Engineer: What does the starting design look like, and how does it sit?

The target is a SnoaL-like polyketide cyclase: MTTPAELAERARQRWNAGDLPGYLELYAEDLRFHGVEPGPMDKAAVAAFYGQFWSAMGAPGRPNPHLEFHQQLTDGDMFACRFVVSGEHHGDFMGVPATGRPYEIGGVTIMRFRGDQVVERWTTADFLGLMVQLGAVPAPAMA

The binder is a nanobody, numbered sequentially along its chain: QVQLQESGGGLVQAGGSLRLSCAASGNTSGLFILGWYRQAPGKEREFVAAISYLGSPKYADSVKGRFTISRDNAKNTVYLQMNSLKPEDTAVYYCASFFTDYWGQGTQVTVSS

Analyst: Its CDR3 lies along the target's loop from Val36 to Gly39, with framework Tyr37 and Trp103 against the target's Pro38. CDR1 and CDR2 cover a largely hydrophobic surface including the target's Met94, Met131 and Val137. All structures and outcomes here are computed predictions, unverified by measurement. Each mutant is compared with the template, the best design so far.

Engineer: Is predicted binding lost with serine 29 to glycine, serine 52 to histidine and tyrosine 53 to threonine?

Analyst: Yes, it declines sharply, and the mutant has no reliable pose. The binder's serines only graze the target, while its Tyr53 rests on the target's Val137. Threonine may be too short there, but any of the swaps could contribute.

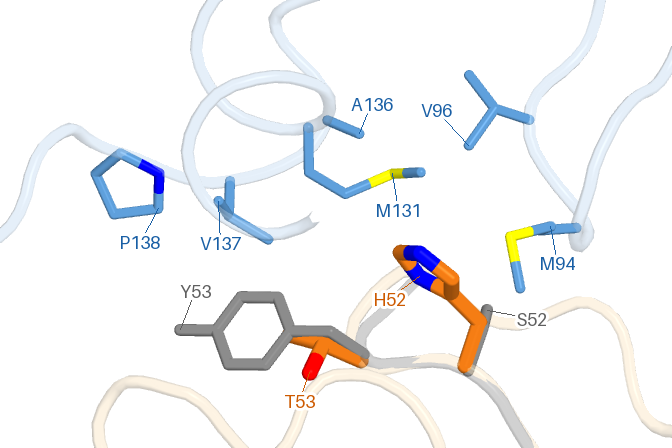
Serine 52 to histidine and tyrosine 53 to threonine on the template's pose, with old side chains gray, new ones orange and target residues, including Met94 and Val137, blue. Each close-up shows one of several predicted models, with close polar atoms joined by dashes; only those that persist from model to model count as bonds in the text.

Engineer: Which direction does modelled affinity move with phenylalanine 99 to leucine and aspartate 101 to glutamate?

Analyst: Steeply downward, with no dependable placement. In the template's CDR3, Phe99 contacts the target's Val36, Met94 and Phe127, and Asp101 hydrogen-bonds to the target's Gly39 backbone. This mutant cannot separate the two effects.

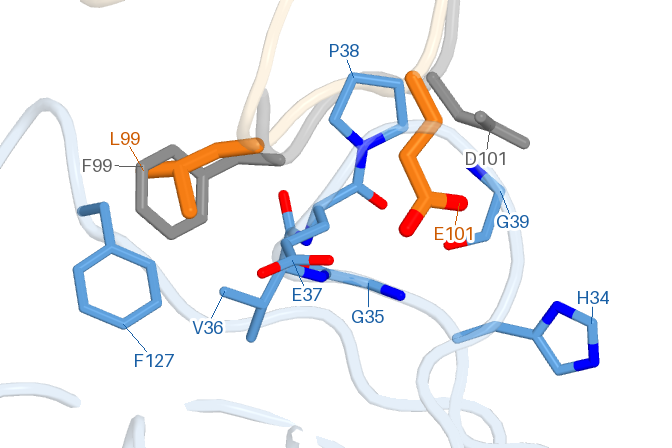
Phenylalanine 99 to leucine and aspartate 101 to glutamate on the template's pose, near target Val36, Gly39 and Phe127.

Engineer: Would serine 29 to methionine, phenylalanine 32 to isoleucine and serine 97 to alanine make the binder better?

Analyst: Probably not; it looks worse, and its pose is uncertain. Both serines are marginal, but the binder's Phe32 spans the target's Met131, Ala136 and Val137. Isoleucine may cover that patch less well.

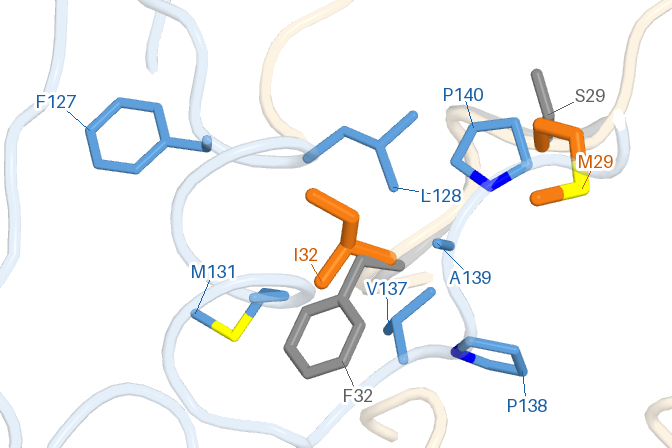
Phenylalanine 32 to isoleucine and serine 29 to methionine, near target Leu128, Met131 and Val137.

Engineer: How would predicted binding shift with phenylalanine 98 to tyrosine and aspartate 101 to leucine?

Analyst: It would likely weaken greatly, and no clear pose emerges. The binder's Phe98 lies against the target's Glu37 and Pro38. Tyrosine keeps that ring, whereas leucine cannot make the aspartate's hydrogen bond, a plausible cost.

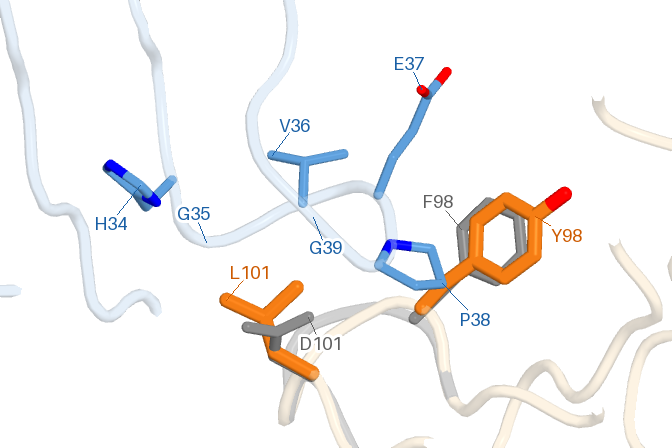
Phenylalanine 98 to tyrosine and aspartate 101 to leucine on the template's pose, near target Glu37, Pro38 and Gly39.

Engineer: Is modelled binding lost with alanine 96 to valine, phenylalanine 98 to isoleucine and aspartate 101 to glutamine?

Analyst: Yes, it falls heavily, leaving no trustworthy pose. The binder's Ala96 and Phe98 both touch the target's Pro38. Branched replacements may fit that proline poorly, and glutamine also removes a charge.

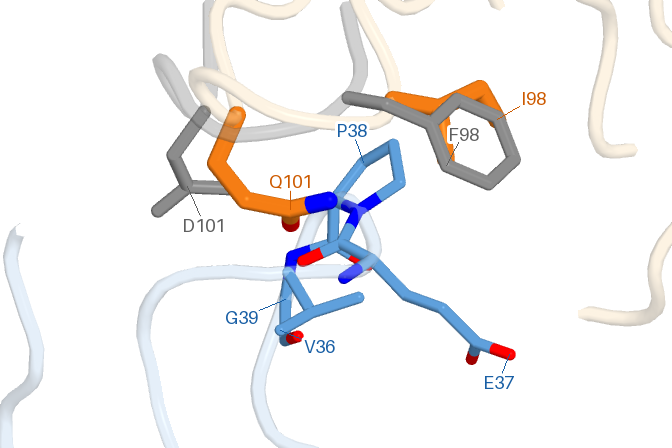
Phenylalanine 98 to isoleucine and aspartate 101 to glutamine on the template's pose, near target Glu37, Pro38 and Gly39.

Engineer: Where does predicted affinity go with isoleucine 33 to leucine, serine 97 to arginine and aspartate 101 to histidine?

Analyst: Far downward, without a settled pose. The swaps reshape a contact with the target's Met94, add bulk near its Pro38 and replace the acid bonded to its Gly39. Their shares are unknown.

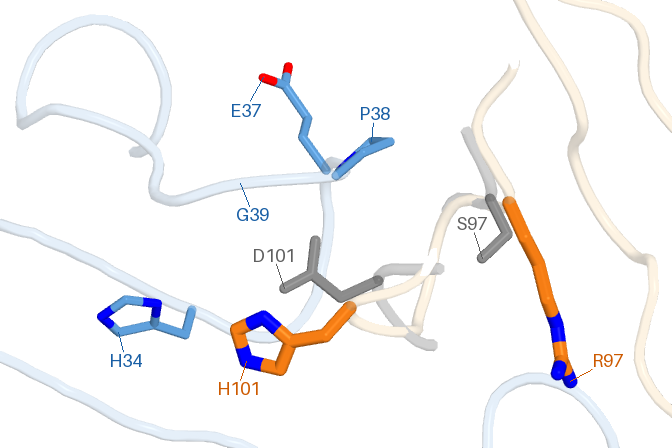
Aspartate 101 to histidine and serine 97 to arginine on the template's pose, near target Pro38 and Gly39.

Engineer: Would phenylalanine 99 to glycine alone improve the binder?

Analyst: Probably not; it looks much worse and cannot be placed reliably. The binder's Phe99 also makes a backbone hydrogen bond with the target's Val36. Glycine could keep that, but loses all side-chain packing and may loosen the loop.

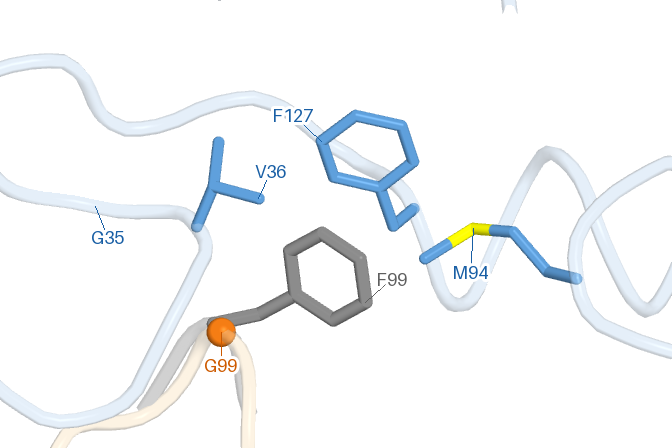
Phenylalanine 99 to glycine on the template's pose, near target Val36, Met94 and Phe127.

Engineer: How would modelled binding shift with phenylalanine 99 to valine?

Analyst: It would likely weaken drastically, again with an unresolved pose. Hydrophobicity alone seems insufficient: bridging the target's Val36, Met94 and Phe127 probably takes the ring's size and shape.

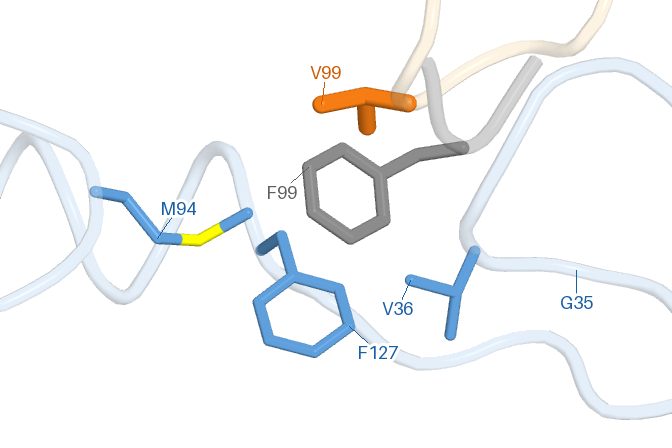
Phenylalanine 99 to valine on the template's pose, near target Val36, Met94 and Phe127.

Engineer: Is predicted binding lost with phenylalanine 98 to tryptophan?

Analyst: No, it's gained. The larger ring keeps the target's Glu37 and Pro38 and reaches its Val36, probably burying more surface. The binder's Phe32 also picks up the target's Phe127 and Leu128, and its Leu54 the target's Val96. This mutant becomes the template.

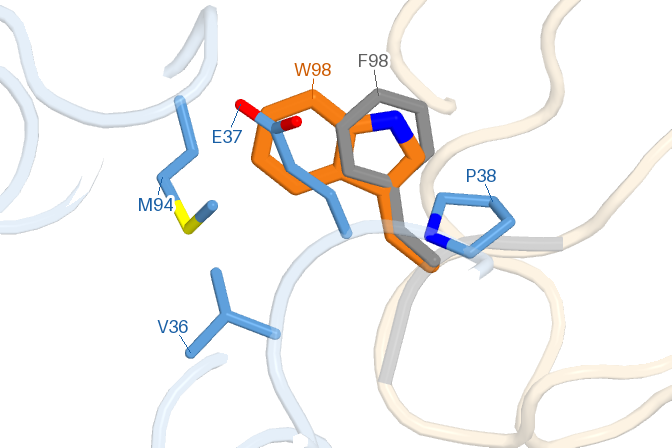
Phenylalanine 98 to tryptophan, near target Val36, Glu37 and Pro38.

Engineer: Which direction does modelled affinity move with serine 52 to asparagine and aspartate 101 to glutamate?

Analyst: Strongly upward, and both swaps join the template. In CDR2, Asn52 hydrogen-bonds to the target's Met94 backbone, which serine only brushed. The binder's longer Glu101 keeps the bond to the target's Gly39 and adds packing on its Pro38, though the binder's Phe32 gives up its new contacts. Either swap may drive the gain, but leucine 99 now looks the likelier problem in the earlier glutamate mutant.

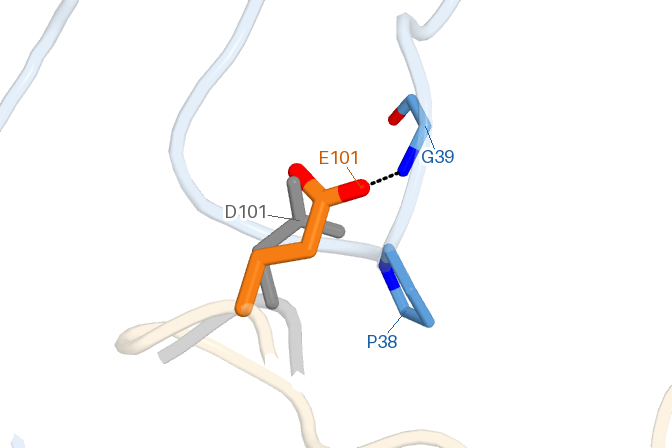
Aspartate 101 to glutamate, near target Pro38 and Gly39.

Engineer: Would phenylalanine 32 to leucine, tyrosine 53 to threonine and phenylalanine 99 to leucine make a better binder?

Analyst: Probably not; it looks far worse, with no convincing pose. Three rings go at once, probably thinning the packing from the target's Val36 and Phe127 across to its Met131, Val137 and Pro138.

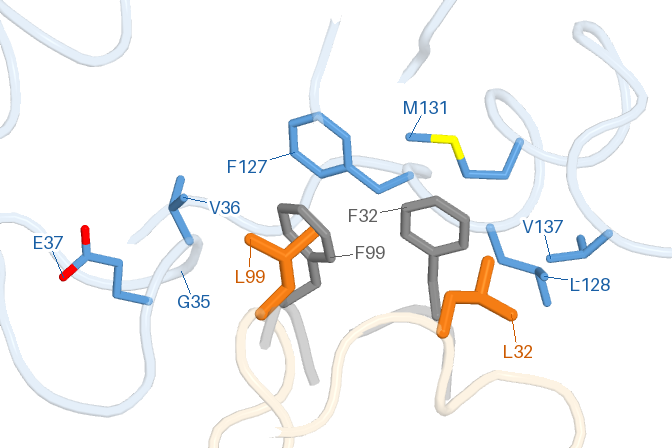
Phenylalanines 99 and 32 to leucine on the template's pose, near target Val36, Phe127, Met131 and Val137.

Engineer: How would predicted binding shift with phenylalanine 32 to arginine?

Analyst: It would likely weaken severely, and the placement becomes doubtful. The ring lies on the target's Met131 and Val137, nonpolar residues that offer a charge no partner.

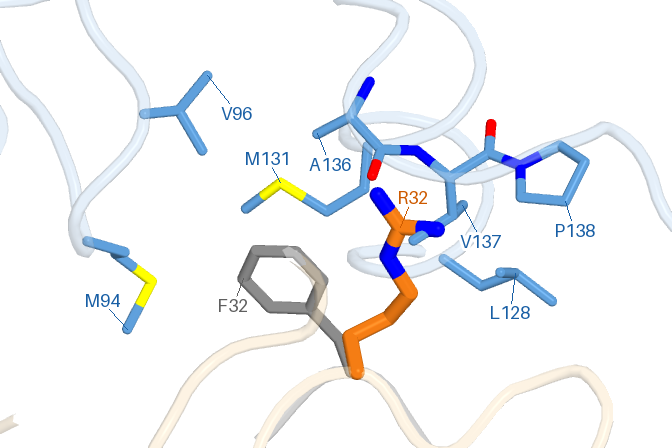
Phenylalanine 32 to arginine on the template's pose, near target Met131 and Val137.

Engineer: Is modelled binding lost with leucine 54 to asparagine?

Analyst: Yes, it declines steeply. This CDR2 leucine nestles against the target's Val96 and Ala136, while asparagine only skims them. The sizes are similar, so polarity is the likely problem.

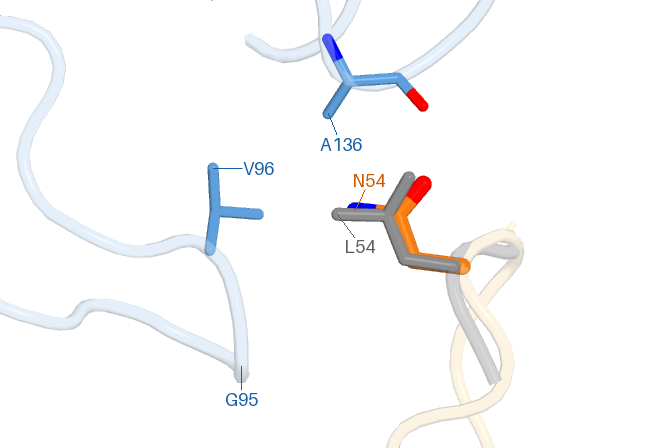
Leucine 54 to asparagine, near target Gly95, Val96 and Ala136.

Engineer: Which way does predicted affinity move with serine 29 to aspartate, glycine 30 to isoleucine and proline 57 to alanine?

Analyst: Upward, and all three enter the template. In CDR1, glycine hardly reaches the target's Leu128, whereas Ile30 settles against the target's Val137 and Pro138. That hydrophobic contact may explain the gain, although the binder's Asp29 and Ala57, with no lasting contacts, could act through loop shape.

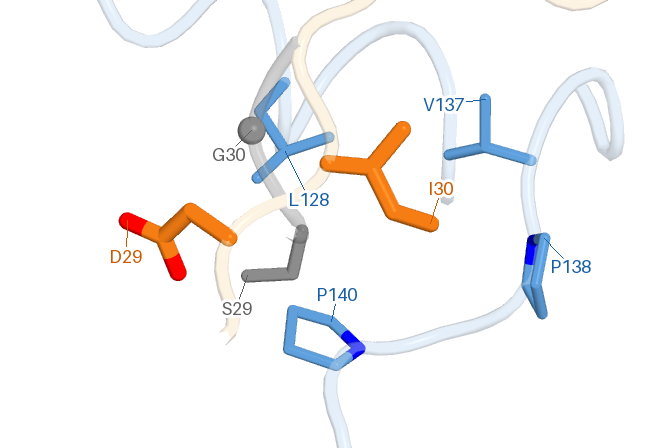
Glycine 30 to isoleucine and serine 29 to aspartate, near target Leu128, Val137 and Pro138.

Engineer: Would serine 56 to alanine and glutamate 101 to alanine improve the binder?

Analyst: Probably not; it looks much worse. Binder position 56 grazes the target's Gly95 either way. The binder's Ala101 still touches the target's Pro38 but loses the bond to its Gly39, a likely cost. The binder's Ile30 also loses its packing.

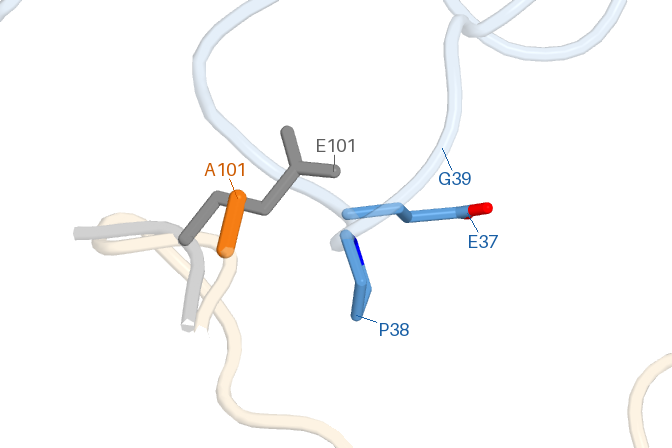
Glutamate 101 to alanine, near target Glu37, Pro38 and Gly39.

Engineer: How would modelled binding shift with alanine 96 to isoleucine and serine 97 to leucine?

Analyst: It would likely weaken a great deal, with no credible pose. Both small binder residues sit by the target's Pro38, so added bulk may crowd it or distort CDR3.

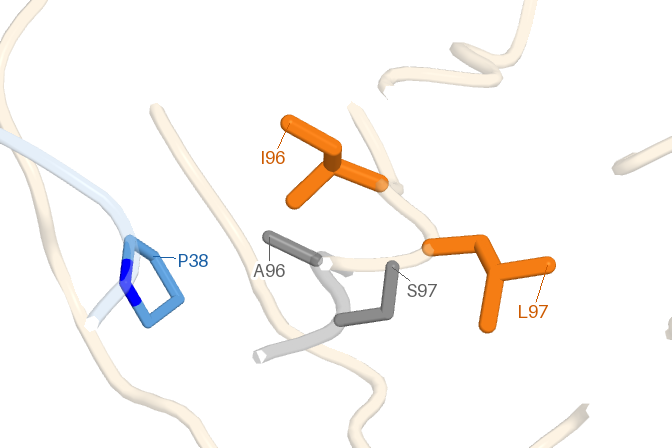
Alanine 96 to isoleucine and serine 97 to leucine, near target Pro38.

Engineer: Is predicted binding lost with threonine 28 to proline, leucine 54 to methionine and glutamate 101 to glutamine?

Analyst: Yes, it declines. Proline drops a faint contact with the target's Ala141, and methionine keeps leucine's partners. Glutamine stays on the target's Pro38 but hydrogen-bonds to the backbone of its Glu37 instead of Gly39. These contacts don't single out a cause.

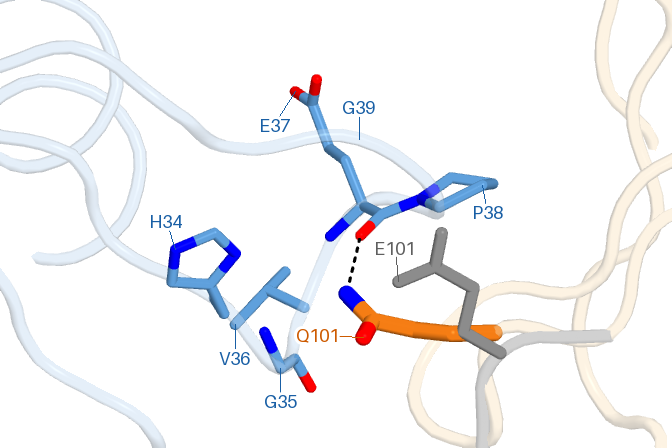
Glutamate 101 to glutamine, near target Glu37, Pro38 and Gly39.

Engineer: Which design is best overall?

Analyst: The template carrying Asp29, Ile30, Asn52, Ala57, Trp98 and Glu101, which has a confidently modelled interface and is predicted to bind far better than the start.

Its sequence is: QVQLQESGGGLVQAGGSLRLSCAASGNTDILFILGWYRQAPGKEREFVAAINYLGSAKYADSVKGRFTISRDNAKNTVYLQMNSLKPEDTAVYYCASWFTEYWGQGTQVTVSS

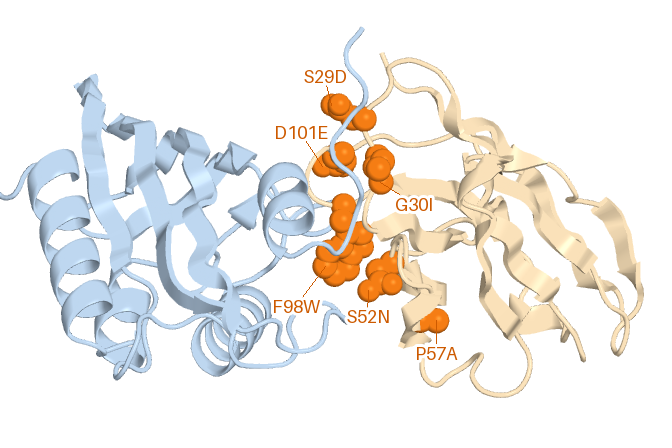
The final complex, with the target pale blue, the binder pale orange and side chains differing from the start as orange spheres.

Engineer: What does this target want from a binder?

Analyst: The predictions favor large aromatics in CDR3: tryptophan at 98 along the target's Val36 to Pro38, and phenylalanine at 99 against its Val36, Met94 and Phe127. They also favor nonpolar cover, with the binder's Phe32 on the target's Met131 and Val137, and its Leu54 on the target's Val96 and Ala136.

Swaps made only in groups give softer evidence. They support the binder's Ile30 and Tyr53 over the target's Val137 and Pro138, and its Asn52 and Glu101 hydrogen-bonding to the target's backbone at Met94 and Gly39 respectively.

In the binder, the predictions argue against shrinking Phe99, placing a charge at 32 or a polar residue at 54 and, more tentatively, adding bulk at 96 and 97 or losing the acid at 101.